A proline in an exposed loop marks the binding site on archaeal 50S ribosomal protein L30e, next to a short helix bearing two leucines. The binder is a nanobody, numbered sequentially along its chain. All structures and binding outcomes here come from computation, not measurement.

Target sequence: MAKTKRGSTELADVNRELQKVVNGGELLIGAKETVKALKRKEAKLVIYASNCPEELRDNFKDADRGEAEEVIYYKYPANSLELGLACGKPYSIASLCITDAGESELLRLRTYNVSHEVQIEGINVNR

Starting binder: QVQLQESGGGLVQPGGSLTLSCAASGYIKKILLSGWFRQAPGKENEGVAAISGSGDSTTYADSVKGRFTISRDNAKDTVYLRMNSLKPEDTAIYYCASLITERDTDETGLYWGQGTQVTVSS

Modelled complex:
């Protein structure tokens, strides 16, 4: 039985795996915490909402500068209120960062037939 | 199998009111969080309001603050959106979404309804 008309199968999988991080991994909420984790080289995945201000995304780019490691950036295809809901929070989340996936497969999800560029959009080239 | 069903949409004059309902059914262990979203033709999905599973915490988009109220009835597993002072720009398909733990699997996922049309025009 289809679970939803609104979400794609890929987004539904992302939301489910995100909940596993909430329950058993390490997830830092907010742009300020995201920048801190990037500077400390602890971030493995940054998720930002479709309405995340460009200024905040520029701050992520600046914080990630000079890194040899690649951080995965994922543009969540919905606004910050929906991202908050997916994380079990009744407030808006413009960005979040995952430092430990726990039992979640979120870091290992494959894209469908679409380009990996959707997942790479917003990745800062450390140059 | 968990399902969400919206109802209460319709055609209304500017300044009018509607109340939307979102009923959850199936093997539900717990509803952790619910929200309302809307999508107008040719536009991106927009979050409207959210409410915690307990009902103690609510959040609204700036565009609807003071006009819309989200509420819930936990005995009926139903979430409501009371919409007052409706404007033509509120015209959209309204979707509910809930973060739900399934009884049989103990897995938590985000479920969406099929949508209900709200049209505000003279």
């Amino acid at each position: 039985m289809a679970k939803t008309k609104r979400g794609s199968t890929e987004l539904a999988d992302v939301n489910r795996e995100l909940q596993k991080v909430v329950n058993g991994g390490e997830l830092l909420i907010g742009a300020k915490e995201t920048v801190k984790a990037l500077k400390r080289k602890e971030a493995k995945l940054v998720i930002y909402a479709s309405n995340c201000p460009e200024e905040l995304r520029d701050n992520f780019k600046d914080a990630d500068r000079g890194e040899a490691e690649e951080v995965i950036y994922y543009k969540y295809p919905a606004n910050s209120l929906e991202l908050g809901l997916a994380c079990g929070k009744p407030y808006s989340i413009a960005s979040l960062c995952i430092t430990d996936a726990g039992e979640s497969e979120l870091l290992r999800l494959r894209t469908y037939n679409v380009s990996h560029e959707v997942q790479i959009e917003g990745i800062n080239v450390n140059r | 199998q968990v399902q969400l069903q919206e109802s209460g949409g319709g055609l209304v004059q500017p300044g009018g009111s509607l109340t939307l309902s979102c009923a959850a059914s199936g093997y539900i262990k717990k509803i952790l969080l619910s929200g309302w979203f809307r999508q107008a033709p040719g536009k991106e999905n927009e979050g409207v309001a959210a409410i915690s599973g307990s009902g103690d915490s609510t959040t609204y988009a700036d565009s609807v603050k003071g006009r819309f109220t989200i509420s819930r009835d936990n005995a009926k597993d139903t979430v409501y959106l009371r919409m007052n002072s409706l404007k033509p720009e509120d015209t959209a398909i309204y979707y509910c979404a809930s973060l739900i733990t399934e009884r049989d699997t103990d897995e938590t996922g985000l479920y969406w309804g099929q949508g209900t049309q709200v049209t505000v025009s003279s």

Initially, binder Leu33 rests against the target's helical Leu85 and loop residues Gly88, Lys89 and Pro90, while framework Phe37 meets target Glu82 and Leu85. Every mutation below is in the binder, and the residues it touches are the target's. Each variant is compared with the parent sequence, the best design so far.

## Variant 1

Ser57 grazes target Pro90, Leu99 lies against Gln19, and Tyr111 has no steady contact. Is the Ser57Gly, Leu99Phe, Tyr111Asn variant predicted to bind more tightly than the parent sequence?

No; predicted binding is weaker. No reliable pose emerges, so the new contacts are unknown. Phenylalanine may be too bulky beside Gln19, though any of the three mutations could be responsible.

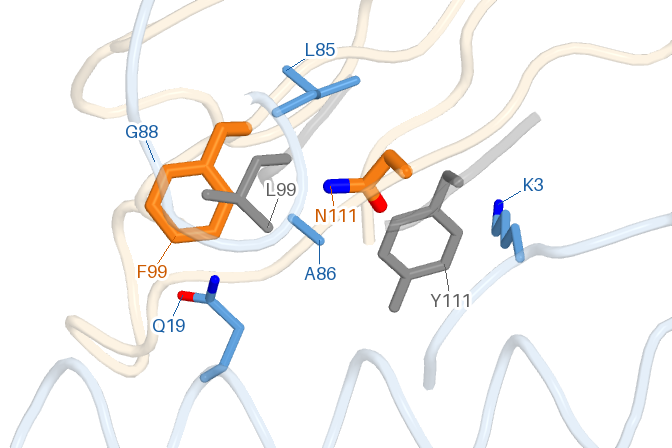
Leu99Phe and Tyr111Asn near target Gln19 and Leu85, with old side chains gray, new ones orange and target residues blue. Throughout, dashed lines are the polar contacts of just the one model drawn; some don't hold up in repeat predictions, and the text doesn't count them.

## Variant 2

Leu33 spans target Leu85 and the loop, Ser57 brushes Pro90, and Leu99 meets Gln19. After Leu33Phe, Ser57Trp and Leu99Arg, is binding expected to be more or less avid?

Less avid, it seems. The binder's placement becomes uncertain. All three side chains grow, which may hold the two surfaces apart.

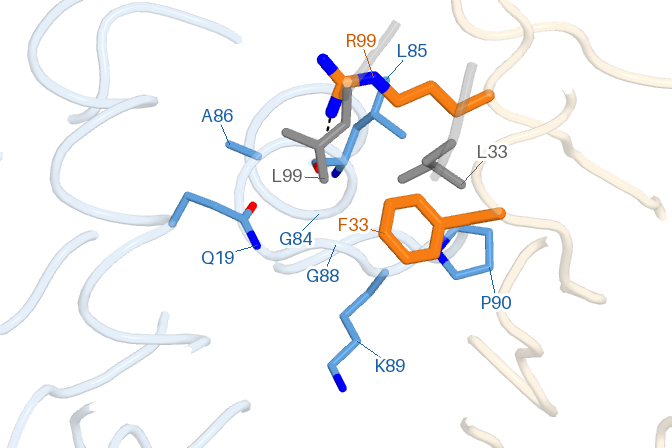
Leu33Phe and Leu99Arg near target Gln19, Leu85 and Pro90.

## Variant 3

Gly35 just reaches target Leu85, Ala50 skims Leu81 and Pro90, and Leu110 presses against Leu85. Do Gly35Arg, Ala50Ile and Leu110Trp make a better or worse predicted binder?

A worse one, with no dependable arrangement. Light contact need not mean spare room: these larger residues may crowd the leucines, and arginine brings charge to a nonpolar patch.

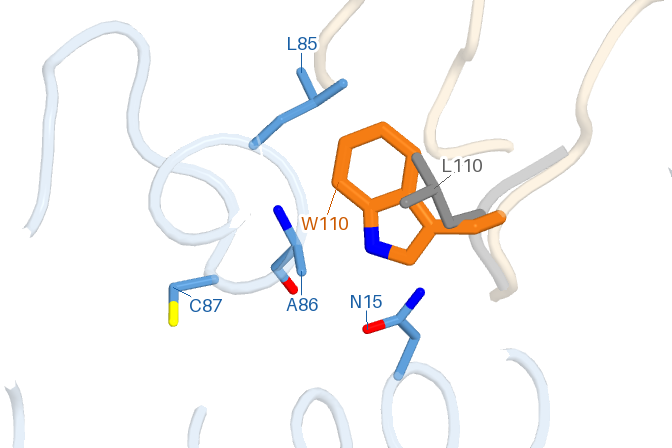
Leu110Trp, overlaid on the parent pose, near target Leu85 and Ala86.

## Variant 4

Leu33 covers target Leu85 and the loop, Ser52 lightly touches Pro90, and Leu99 contacts Gln19. Is the Leu33Ala, Ser52Thr, Leu99Lys variant predicted to bind more tightly?

No; it is predicted to bind more weakly, and its position is unresolved. Alanine's lone methyl group may leave too much of Leu85 uncovered.

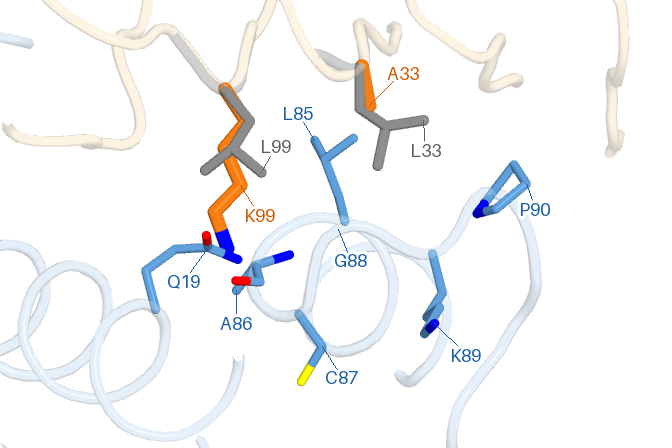
Leu33Ala and Leu99Lys, overlaid on the parent pose, near target Gln19, Leu85 and Pro90.

## Variant 5

Leu33 sits on target Leu85 and the loop, Leu99 sits on Gln19, and Tyr111 has no lasting partner. After Leu33Arg, Leu99Gly and Tyr111Pro, is modelled binding more or less avid?

Less avid, apparently, and no trustworthy complex forms. Two hydrophobic contacts may be sacrificed, and glycine and proline could also reshape the CDR3 loop.

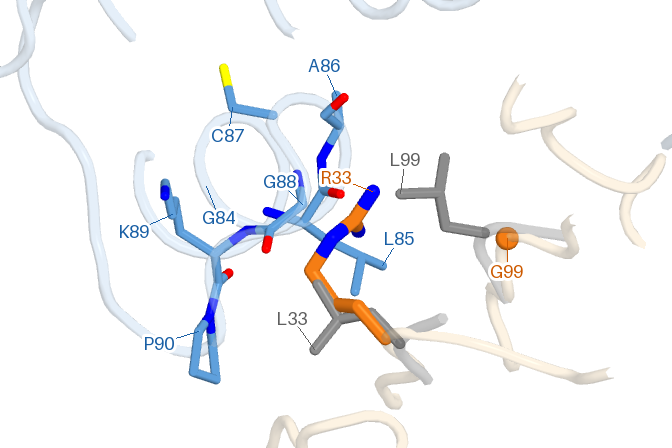
Leu33Arg and Leu99Gly, overlaid on the parent pose, near target Leu85 and Pro90.

## Variant 6

Leu33 and, faintly, Gly35 touch target Leu85. Thr59 contacts Leu81 and Tyr91 and hydrogen-bonds to the Pro90 backbone. Do Leu33Gln, Gly35Trp and Thr59Met give a better or worse predicted binder?

A worse one, whose docking is unclear. Methionine lacks threonine's hydroxyl, glutamine is polar, and tryptophan needs far more space than glycine; each could contribute.

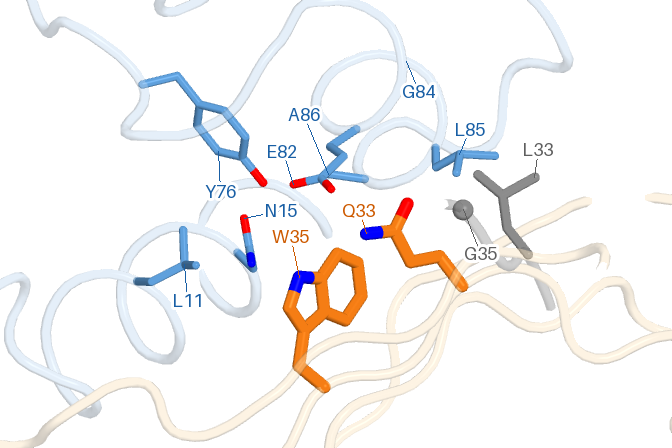
Leu33Gln and Gly35Trp near target Glu82 and Leu85.

## Variant 7

Leu33 and Thr59 both engage the target loop around Pro90, while Leu99 meets Gln19. Is the Leu33Ile, Thr59Leu, Leu99Tyr variant expected to bind more tightly?

No; weaker binding is expected, with no settled pose. Isoleucine is a mild substitution, so the lost hydroxyl at 59 or the ring at 99 may matter more.

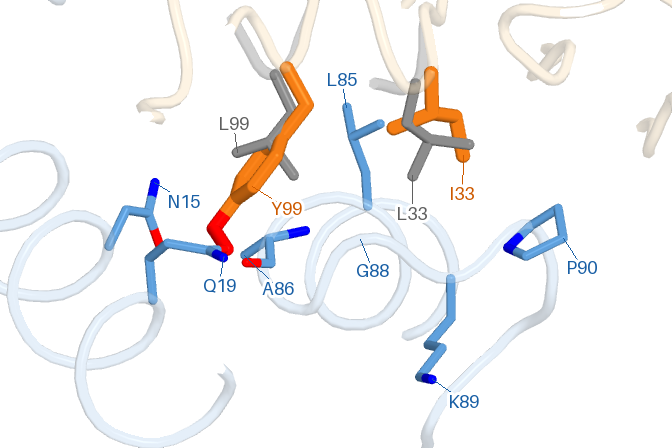
Leu33Ile and Leu99Tyr near target Gln19, Leu85 and Pro90.

## Variant 8

Leu33, Ser57 and Thr59 all reach target Pro90, through packing, a light touch and a hydrogen bond respectively. After Leu33Phe, Ser57Ile and Thr59Ile, is predicted binding more or less avid?

Less avid, it seems, and the interface is poorly defined. Extra hydrophobic bulk may not suit a loop that also presents polar backbone atoms.

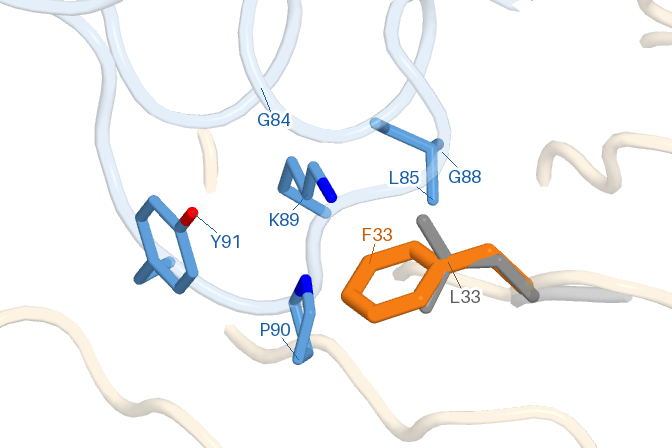
Leu33Phe, overlaid on the parent pose, near target Leu85, Gly88 and Pro90.

## Variant 9

In CDR3, Ala97 grazes target Leu85, Leu99 rests on Gln19, and Tyr111 makes no consistent contact. Do Ala97Gly, Leu99Arg and Tyr111Leu yield a better or worse predicted binder?

A worse one, which cannot be placed with confidence. Arginine may be unwelcome near the target's positively charged Arg16 and Lys20, and glycine may loosen the base of CDR3.

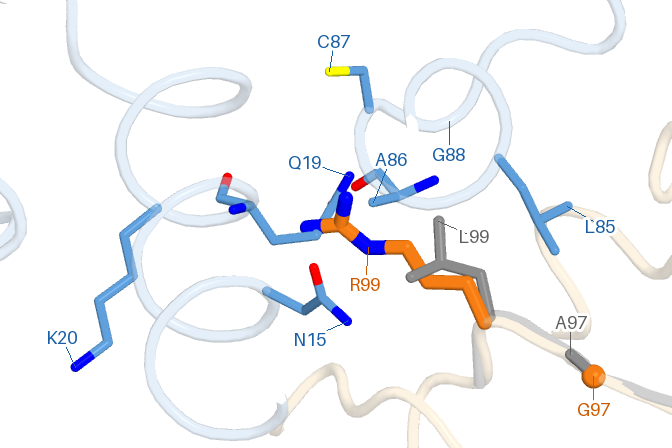
Leu99Arg and Ala97Gly, overlaid on the parent pose, near target Gln19, Lys20 and Leu85.

## Variant 10

Ala97 brushes target Leu85, while Leu99 and Thr108 share Gln19. Is the Ala97Trp, Leu99Tyr, Thr108Leu variant predicted to bind more tightly?

No; predicted binding weakens, and the pose is unreliable. Three enlargements in CDR3 may be more than the neighboring target helices can accommodate.

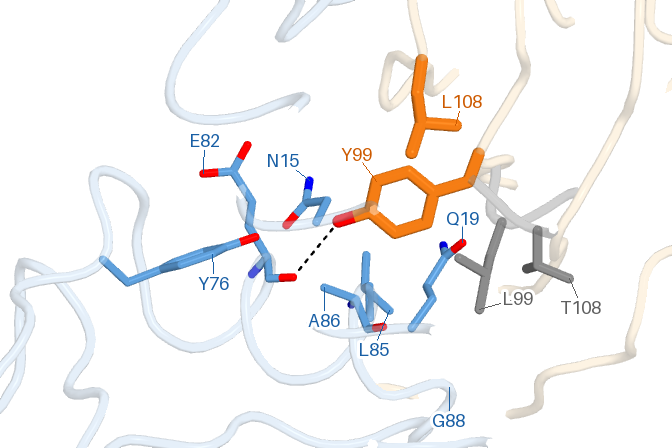
Leu99Tyr and Thr108Leu near target Asn15, Gln19 and Leu85.

## Variant 11

Leu32 and Gly109 have no steady target contact, and Leu110 lies against Leu85. After Leu32Ile, Gly109Asn and Leu110Ile, is predicted binding more or less avid?

More avid, it seems, so this becomes the parent sequence. The binder shifts: Ile110 covers target Ala86 as well as Leu85, Ile32 grazes Gly88, and Asn109 just reaches Arg16. Binder Thr59 trades its hydrogen bond for packing against Pro90, and Trp112 leaves target Arg6.

Reshaping two leucines without adding bulk may improve the fit, but no mutation can be credited alone.

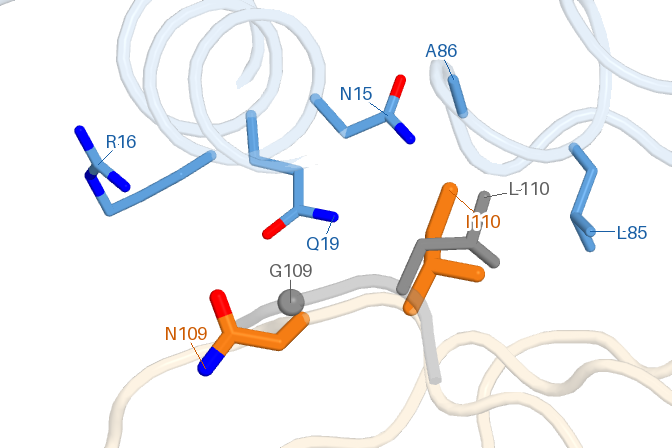
Leu110Ile and Gly109Asn near target Arg16, Leu85 and Ala86.

## Variant 12

In the new parent sequence, Ala50 rests on target Pro90, Ser52 has no stable contact, and Thr108 skims Gln19. Do Ala50Asp, Ser52Arg and Thr108Ser make a better or worse predicted binder?

A worse one, lacking a well-defined pose. Burying aspartate against a nonpolar proline ring would probably cost it water without supplying a polar partner.

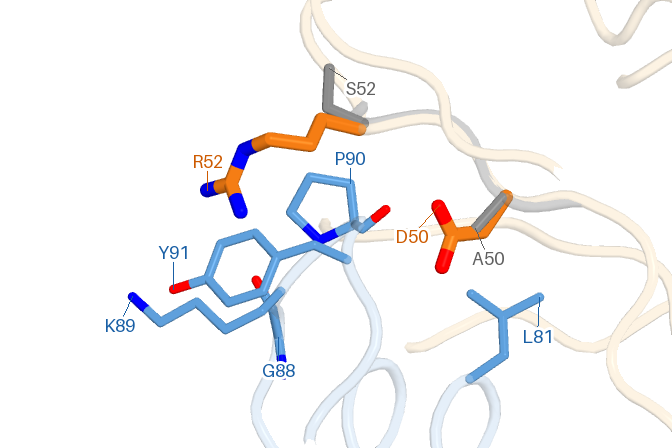
Ala50Asp and Ser52Arg, overlaid on the parent pose, near target Leu81 and Pro90.

## Variant 13

Leu33 spans target Leu85 and the loop, Thr59 leans on Pro90, and Leu99 meets Gln19. Is the Leu33Phe, Thr59Ser, Leu99Lys variant expected to bind more tightly?

No; expected binding is much weaker, and the binder's location is uncertain. Phe33 and Lys99 both appear in earlier unfavorable variants, though never alone, and serine removes a methyl group that may help cover Pro90.

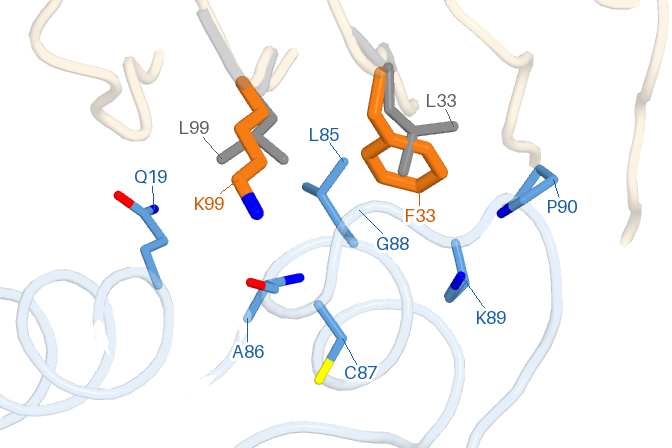
Leu33Phe and Leu99Lys, overlaid on the parent pose, near target Gln19, Leu85 and Pro90.

## Variant 14

Thr59 contacts target Pro90, while Leu99 and, more lightly, Thr108 touch Gln19. After Thr59Met, Leu99Ile and Thr108Tyr, is modelled binding more or less avid?

Far less avid, apparently. With no reliable arrangement, contacts cannot explain the drop, although methionine and tyrosine may overfill spaces suited to threonine.

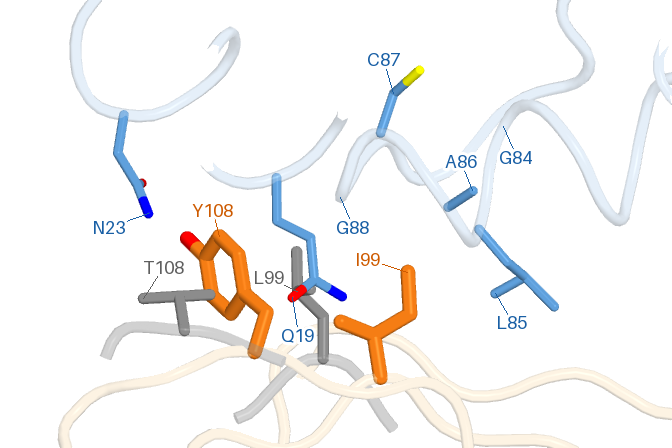
Leu99Ile and Thr108Tyr near target Gln19 and Asn23.

## Variant 15

Ser57 grazes target Pro90, Thr59 packs against it, and Ala97 just touches Leu85. Do Ser57Lys, Thr59His and Ala97His give a better or worse predicted binder?

A worse one. In a shifted pose, His59 keeps Pro90, His97 presses on Leu85, and Lys57 finds no steady partner. Binder Ile32, Leu99 and Asn109 gain target Gln19, Ala86 and Ala12 respectively, but Leu33 loses Leu85. That central hydrophobic contact may be worth more than the additions.

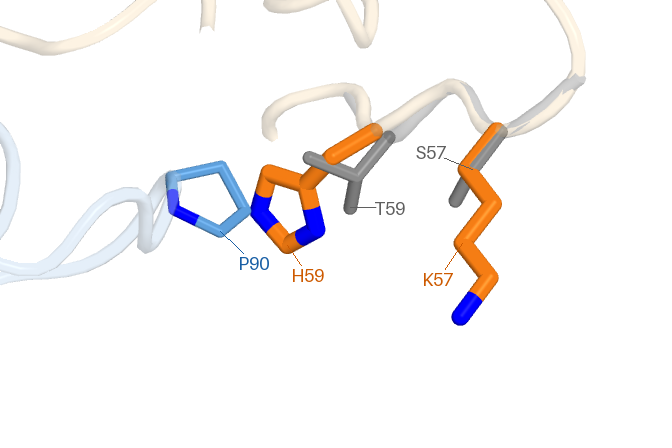
Thr59His and Ser57Lys near target Pro90, with the parent overlaid on the new pose.

## Variant 16

Ser34 and Ser52 make no consistent target contact, while Ile110 covers Leu85 and Ala86. Is the Ser34Asn, Ser52Arg, Ile110Leu variant predicted to bind more tightly?

No; predicted binding is much weaker, without a dependable pose. Leucine already fits position 110 in the starting design, so suspicion falls more on Asn34, which could disturb CDR1, and Arg52, which could crowd the target loop.

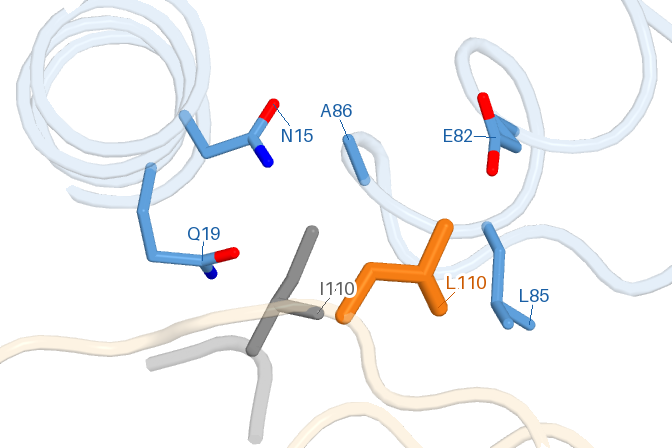
Ile110Leu near target Leu85 and Ala86.

## Variant 17

Lys29 has no steady target contact, Leu33 touches Leu85, Gly88, Lys89 and Pro90, and Ile110 covers Leu85 and Ala86. After Lys29Tyr, Leu33Val and Ile110Leu, is predicted binding more or less avid?

Far more avid, it seems, and these mutations are kept. Val33 gives up only Lys89, Leu110 retains Leu85 but not Ala86, and Tyr29 still has no regular partner. As the pose shifts, binder Ile32 settles onto Gly88, Ala50 onto Leu81 and Ser52 onto Pro90, while Thr59 stops packing against Pro90.

The shorter valine may let its neighbors move closer, though its effect is not isolated. Ile110Leu also occurs in variant 16, so its outcome evidently depends on the accompanying mutations.

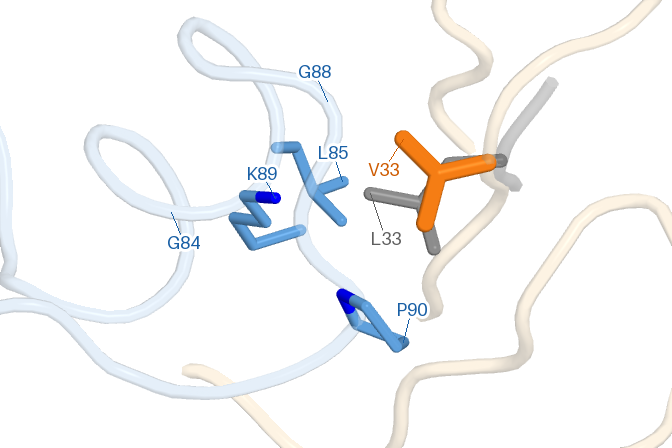
Leu33Val near target Leu85, Gly88 and Pro90.

## What the predictions favor

Variant 17 is the best design overall, with a confidently modelled interface and far better predicted binding than the start. It carries Lys29Tyr, Leu32Ile, Leu33Val and Gly109Asn.

Final binder: QVQLQESGGGLVQPGGSLTLSCAASGYIYKIIVSGWFRQAPGKENEGVAAISGSGDSTTYADSVKGRFTISRDNAKDTVYLRMNSLKPEDTAIYYCASLITERDTDETNLYWGQGTQVTVSS

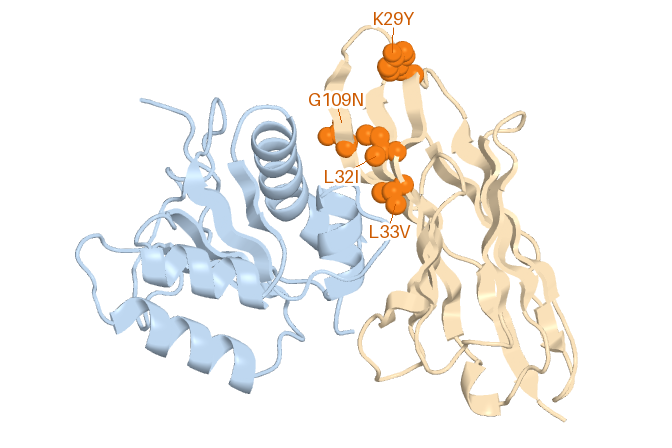
The final complex, with the target pale blue, the binder pale orange and side chains that differ from the start as orange spheres.

The predictions favor close hydrophobic coverage of target Leu85, supplied by binder Val33, Phe37 and Leu110. Around target Gly88 and Pro90, they favor compact side chains: aliphatic Ile32 and Val33, small Ala50 and Ser52, and Thr59, which in the final design hydrogen-bonds to the Pro90 backbone and rests on Tyr91. Binder Leu99 and Thr108 cover target Gln19, while framework Tyr95 and Trp112 lie against Lys5, with Trp112 also meeting Glu82.

Because mutations always come in groups, the cautions are tentative. The predictions discourage large or charged residues at binder positions 33, 35, 50 and 52, bulky rings at 97 and 110, and any replacement tried for Thr59 or Leu99. They favor modest changes in shape that keep Leu85 covered and let the binder sit close to the proline loop.